The starting design is an 83-residue helical minibinder for which the calculation finds no dependable placement on its target, a START domain-containing protein from Vibrionaceae. All structures and binding outcomes here are computed predictions, not experimental measurements.

Target sequence: MNKPLCSLALSALIVSAHSLASSNLYWQFEGDSEGISVYSREHTDGLVEIKTQMFTPTSYGAFLTLLEDSENVPNWVDNVSSSRVLNQLSPTENIVYTQFSAPWPAKDRDMVTYSRYTQDELGFTLTITDAPPATFPLQEGYIRIESVNAQWQLQKLTSGTTLIEYTAFADPGGALPNWLINKLAKESARKTFENLKAQLPRYQAFQHPNVEESPKQSAVLE

Starting binder sequence: MKSKLEIAKEIMKEFEEFEEEDFDNNKKLYELYEKFYDIIGGIDVPEISEESIKKYSRSLKKRLYNFLKNLLKEYIEYLEEEQ

This is the structural model for those sequences.
């Protein structure tokens, strides 16, 4: 059925449009709680890019199946009210429309994103960027998030545990102060990963035709 | 000169002094909103005017008050941690 690749902004934030340039080579550790680690690095405009990591038993297939379960996305991605696929461009690429709830009186946000995933010997990578402006018309009552740059990276370890890493930066539009945007982004990242950890077991029995669980570099020598 | 933290705490005291009957005073609620807006650096919310507040139900006025108070509390905590 219509199960989108989830395009995730880790926060429903409100920010003025700005130019993005990062000069910070190092991630700053923000804390660890219950095995979920959060890092940040600053952009020159005072906004931060957030990186969130955890180790949890899961497979690439389970994770991808969870992401494609678009009706369940609001149950684990913080502040998402709806998500749906607008266009499936290929087996591994799609366009997704996502709506976020903001606490009243702040305006709700939406975004239109292009998602693509790949797999190599190092792991599974899903990239998310904002789609071209003409892809889906502006919606009344929503502020369109315009500068989305996010990445999921999964690396299955020999122990059977998987490293899940999410790196995200988005300009949510509007005029919230940077201190608030950064605070909400960090809190939203932690909440989303807590919920992700709780949700993944529901999908453990699923295999996904578009991913391999054991990376292969060459044929077995025999 | 007063720091942003000192000013924010003064505004919080005005929130704490706001009484149940003050929700019938649209101007007083609007003045709280204005002070909040000035100190926190602007929020992407619908433009809120005294005329807009006159049209709000009492329930919606309380919701606005609670939203502003909670956000100011978080801002004060942020300012305290920054120093």
């Amino acid at each position: 059925m219509n199960k989108p690749l989830c395009s995730l902004a880790l926060s429903a934030l409100i920010v003025s449009a700005h130019s993005l340039a990062s000069s910070n080579l190092y991630w700053q550790f923000e804390g660890d709680s219950e095995g979920i680690s959060v890092y940040s690095r600053e952009h020159t405009d005072g906004l931060v890019e957030i990186k969130t990591q955890m180790f949890t038993p899961t497979s690439y297939g389970a994770f991808l199946t969870l992401l494609e379960d678009s009706e369940n996305v609001p149950n684990w991605v913080d502040n998402v009210s709806s998500s749906r696929v607008l266009n499936q461009l290929s087996p591994t690429e799609n366009i997704v429309y996502t709506q976020f709830s903001a606490p009243w009186p702040a305006k709700d946000r939406d975004m239109v994103t292009y998602s693509r995933y790949t797999q190599d010997e190092l792991g599974f990578t899903l990239t998310i960027t904002d789609a071209p402006p003409a892809t889906f018309p502006l919606q009344e009552g929503y502020i369109r998030i315009e500068s989305v740059n996010a990445q999921w990276q999964l690396q299955k370890l020999t122990s059977g545990t998987t490293l899940i890493e999410y790196t995200a930066f988005a300009d949510p539009g509007g005029a919230l102060p940077n201190w608030l945007i950064n605070k909400l982004a960090k809190e939203s990242a932690r909440k989303t990963f807590e919920n992700l950890k709780a949700q993944l077991p529901r999908y453990q029995a699923f295999q996904h035709p578009n991913v391999e669980e054991s990376p292969k570099q060459s044929a077995v020598l025999e | 000169m007063k720091s942003k933290l000192e000013i924010a705490k003064e505004i919080m005291k005005e929130f704490e002094e706001f009484e149940e009957e003050d929700f019938d005073n649209n101007k007083k609620l609007y003045e709280l909103y204005e002070k909040f807006y000035d100190i926190i650096g602007g929020i992407d919310v619908p433009e809120i005017s005294e005329e807009s507040i006159k049209k709000y139900s009492r329930s919606l006025k309380k919701r606005l008050y609670n939203f502003l108070k909670n956000l100011l509390k978080e801002y004060i905590e942020y300012l305290e941690e920054e120093q």

Every substitution is made in the binder. Each trial is built on and compared with the reference, the best design so far, beginning with the starting sequence.

## Trial 1: L60P

L60P, in helix 5, is predicted to be deleterious and is not kept. Neither design docks reliably, so contacts cannot explain the result, although proline may disrupt the helix.

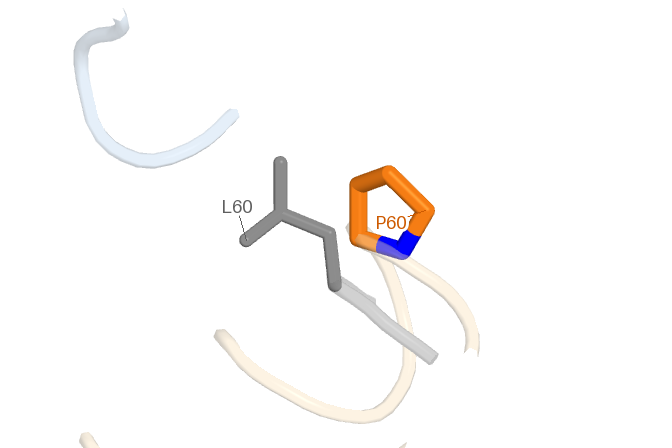
L60P, with the old binder laid onto the new pose and no target residue near enough to draw; close-ups show old side chains in gray, new ones in orange and target residues in blue. Throughout, dashed lines are the polar contacts of just the one model drawn; the text goes by what most predictions agree on, which may be fewer bonds.

## Trial 2: L60R and F67L

The helix 5 pair L60R and F67L is disfavored by the calculation, and the starting design remains the reference. The binder still lacks a defined placement, and the effects of the two substitutions cannot be separated.

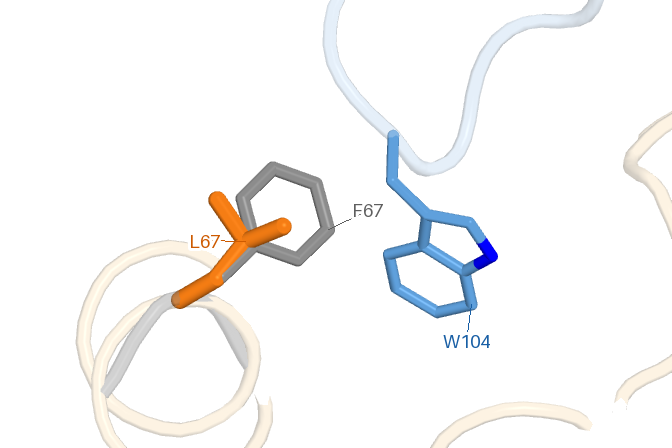
F67L near target W104, with the old binder laid onto the new pose.

## Trial 3: V45T

The loop substitution V45T is predicted to be beneficial and is carried forward. The binder now adopts a defined pose, with T45 resting against target P105. Threonine keeps the branched shape of valine but replaces a methyl with a hydroxyl, which may better suit a partly exposed loop.

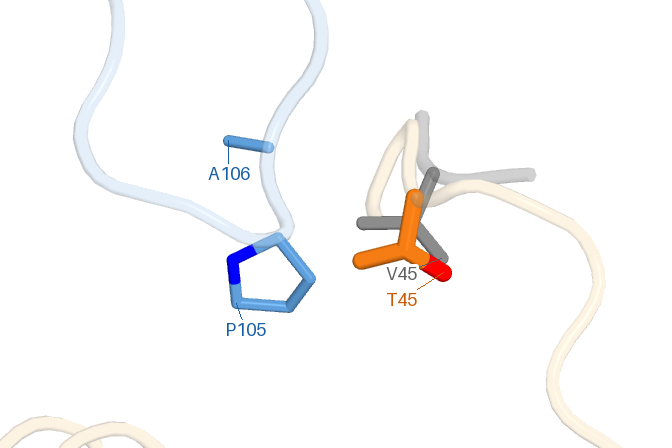
V45T with target P105 and A106.

## Trial 4: G42P

G42P, also in a loop, is predicted to be neutral, leaving the reference unchanged. Like glycine, proline only grazes target A175, L176 and P177. Binder P46 gains contact with target W104, while binder I40 leaves target W179 and binder D44 loses its packing and backbone hydrogen bond with target K107. These changes may roughly cancel.

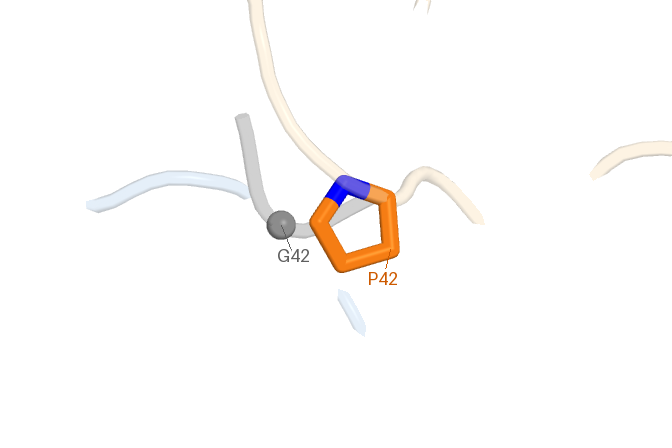
G42P, with the old binder laid onto the new pose and no target residue within drawing range.

## Trial 5: Y75K

Y75K, in helix 5, is strongly disfavored and is discarded. The tyrosine lies against target W179, whereas the lysine variant has no reliable pose. A flexible, charged chain probably cannot replace the broad ring surface that meets this tryptophan.

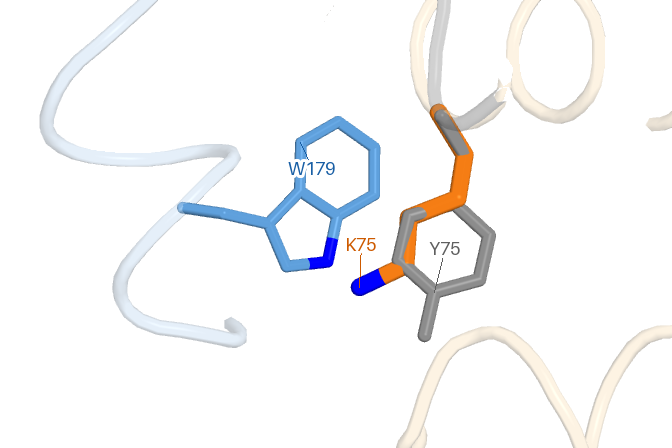
Y75K with target W179.

## Trial 6: D44W

The loop substitution D44W is predicted to be strongly deleterious, so the reference stands. Binder D44 forms a salt bridge with target R109, hydrogen-bonds to the backbones of target K107 and A175, and fits against those two residues, I143 and G174. With tryptophan, the defined pose disappears. The bulky, uncharged ring cannot supply the salt bridge and probably fits poorly where the small carboxylate sits.

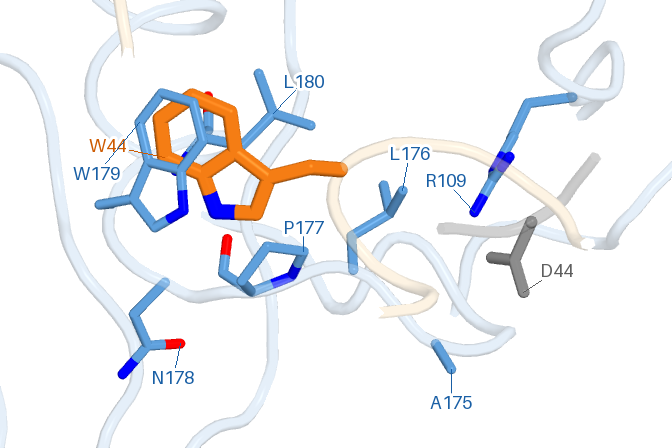
D44W laid onto the earlier pose, with target R109 and A175 through L180.

## Trial 7: L60F and L71W

Together, L60F and L71W in helix 5 are strongly disfavored, and neither is kept. In the reference, binder L60 meets target W104, and binder L71 meets target W179 and L180. The variant no longer docks convincingly. Larger rings may crowd these surfaces, but either substitution could be responsible.

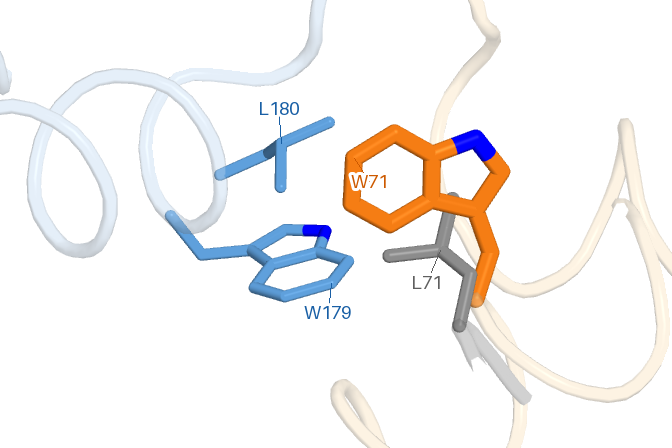
L71W with target W179 and L180.

## Trial 8: D44W and L71M

Combining D44W with L71M is predicted to be strongly deleterious, and the pair is dropped. No dependable pose remains to support the loop's salt bridge to target R109 or the packing of binder position 71 against target W179 and L180. Because D44W alone has a similar effect, this says little about methionine.

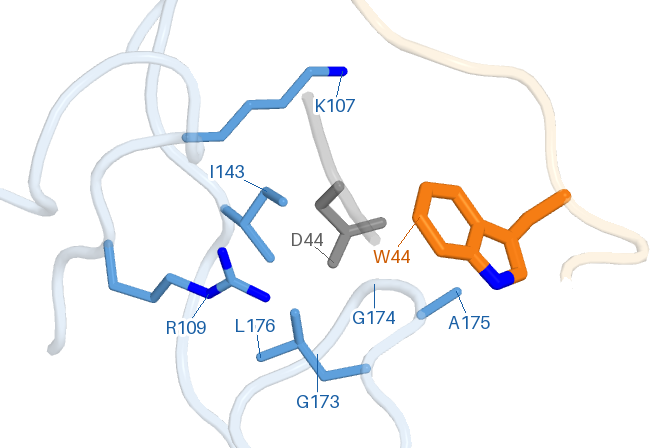
D44W laid onto the earlier pose, with target K107, R109, I143 and G173 through L176.

## Trial 9: L71I and K73E

L71I and K73E, both in helix 5, are favored by the calculation and enter the reference. I71 retains the leucine's contacts with target W179 and L180, while position 73 has no persistent target partner before or after. Elsewhere, binder F67 gains packing against target P103 and A106, and binder E74 against target W179, while binder I48 loses target P105. The branched isoleucine may reseat the helix, or the charge reversal may act indirectly; the trial does not distinguish them.

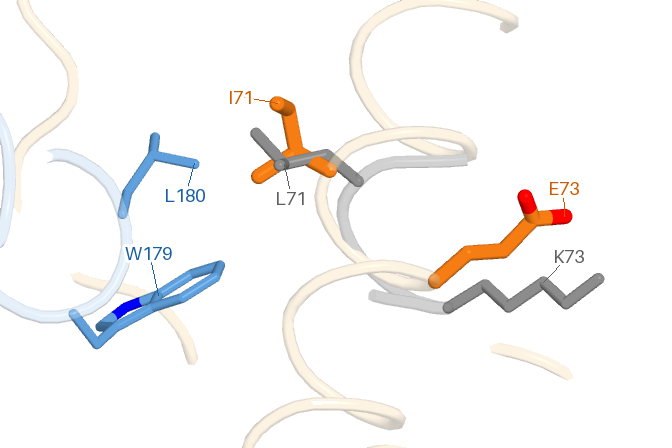
L71I and K73E with target W179 and L180.

## Trial 10: D44N and L60F

D44N with L60F is strongly disfavored and is not adopted. The reference pairs binder D44 with target R109 and binder L60 with target W104, but the variant cannot be placed reliably. Asparagine preserves the size of aspartate without its charge, so loss of the salt bridge is a plausible cause. However, L60F also appears in the disfavored pair of trial 7 and may contribute.

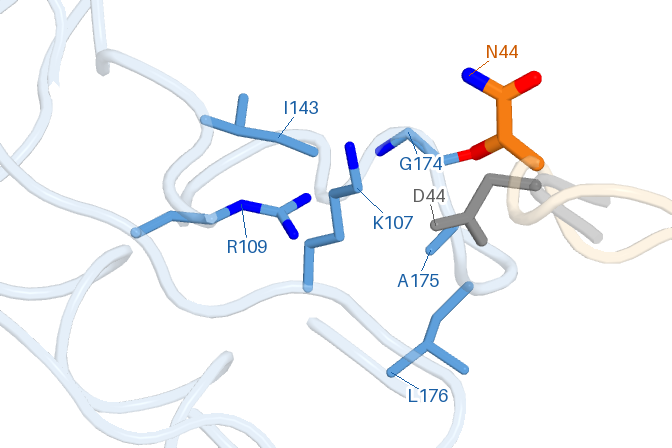
D44N with target K107, R109, I143 and G174 through L176.

## Trial 11: E77W

E77W, in helix 5, is predicted to be strongly deleterious, so glutamate stays. Its salt bridge with target K183 gives way to a glancing tryptophan contact. The binder also shifts, and its D44 loses packing against target A175, suggesting that the charge pair helps position the wider interface.

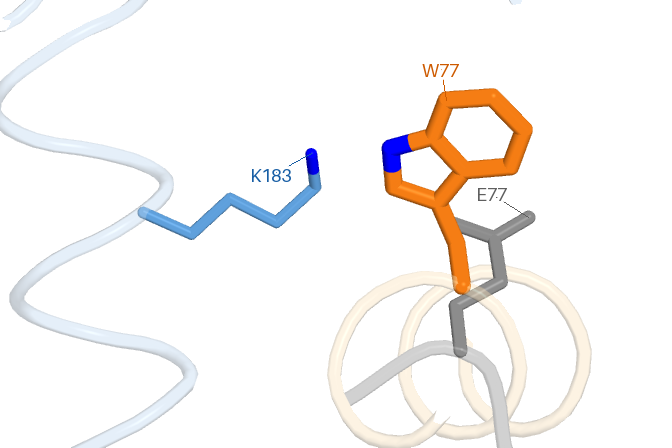
E77W with target K183.

## Trial 12: E74L

The calculation favors E74L, in helix 5, and it joins the reference. Glutamate here touches target W179 and forms a salt bridge with target K183, but sits near the like charge of target E187. Leucine keeps the packing against W179 and K183 without that repulsion, and binder E81 now bridges to K183. The gain plausibly comes from a nonpolar fit beside the tryptophan while the lysine acquires another partner.

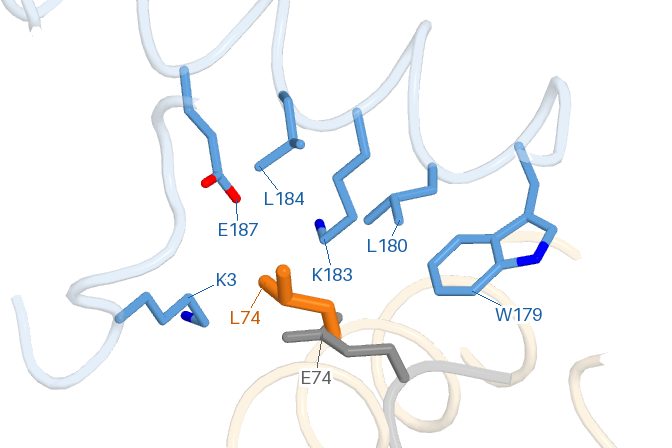
E74L with target residues including W179, K183, L184 and E187.

## Trial 13: E81K

E81K, near the end of helix 5, is predicted to be deleterious and is set aside. The salt bridge to target K183 is lost, and the new lysine makes no lasting target contact. This is consistent with a preference for negative charge opposite K183.

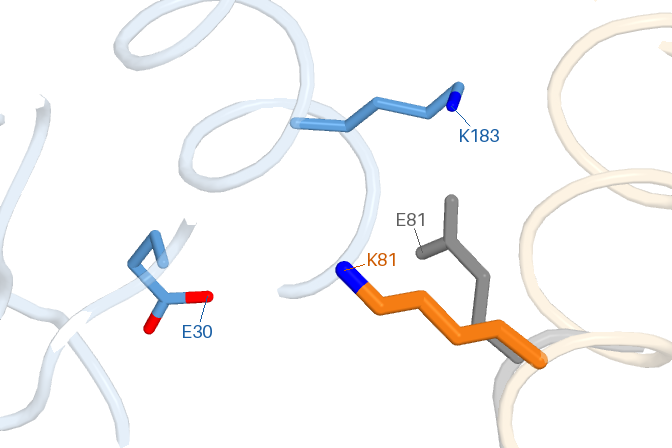
E81K with target E30 and K183.

## Trial 14: L60E and E81S

L60E with E81S is disfavored, leaving the reference as it is. Binder E60 still touches target W104, but binder L64 no longer does, and S81 gives up the glutamate's salt bridge to target K183. Either poorer packing around the tryptophan or the missing charge pair could account for the decline.

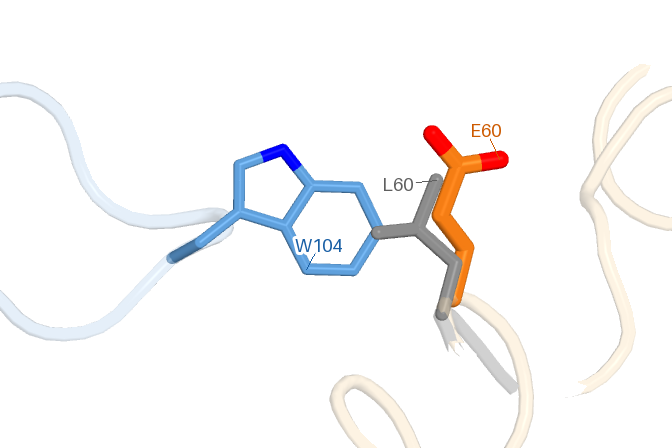
L60E with target W104.

## Trial 15: L74M

L74M is predicted to be neutral, and leucine is retained. Methionine keeps the contacts with target W179 and K183 and also reaches target L184. The extra reach brings no evident advantage, suggesting that either nonpolar chain serves here.

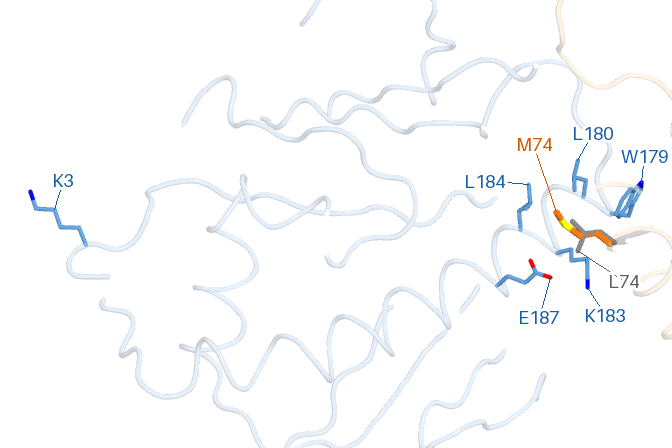
L74M with target residues including W179, K183 and L184.

## Trial 16: L60K

L60K is predicted to be beneficial and is adopted. Lysine lies against target W104, as leucine does. Binder I43 gains contact with target A106, and binder D44 with target A106 and K107, while binder P46 leaves target P105. Lysine may offer the tryptophan both a hydrocarbon stem and a favorable cation–π interaction. The arginine in trial 2 does not test this idea cleanly, since it accompanies F67L in a binder with no settled pose.

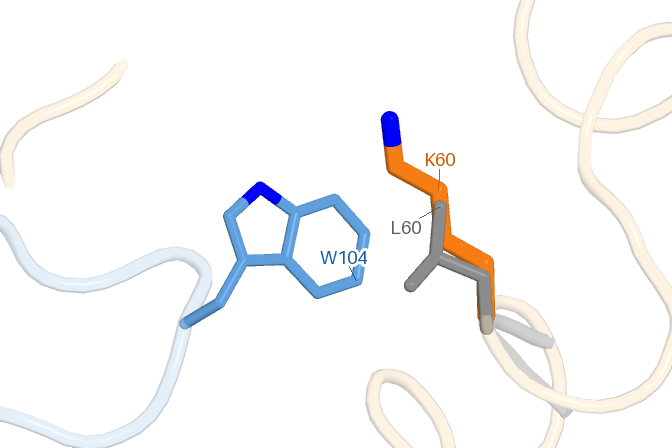
L60K with target W104.

## The resulting design

The best design overall carries V45T, L60K, L71I, K73E and E74L. It is strongly favored over the starting design, and its interface is predicted with confidence.

Final binder sequence: MKSKLEIAKEIMKEFEEFEEEDFDNNKKLYELYEKFYDIIGGIDTPEISEESIKKYSRSKKKRLYNFLKNILELYIEYLEEEQ

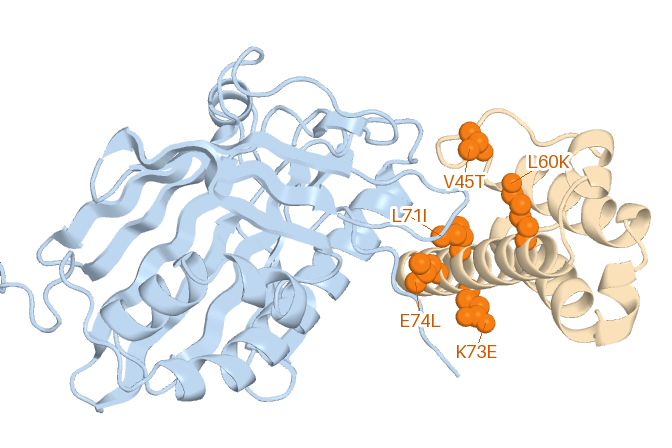
The final complex, with the target in pale blue, the binder in pale orange and side chains that differ from the start as orange spheres.

## What the target wants from a binder

The predictions favor a binder that covers target W104 and W179. Around W104 lie binder Y56, K60, R63, L64 and F67, with lysine preferred over leucine at position 60. On the adjacent target P105, threonine is the favored residue of those tried at binder position 45. Around W179 lie binder I40, I71, L74, Y75 and Y78. Here the calculation favors keeping the aromatic ring at 75 and placing a medium-sized nonpolar chain, leucine or methionine, at 74.

Acidic side chains complete the modelled interface. Binder D44 pairs with target R109 and hydrogen-bonds to the neighboring target backbone, while binder E77 and E81 pair with target K183.

The predictions argue against tryptophan at binder positions 44 and 77, lysine at 75 and 81, glutamate at 74 beside target E187, and proline within the helix at 60. Larger aromatics at 60 and 71 also warrant caution, although they are disfavored only in combined substitutions and are never tested alone.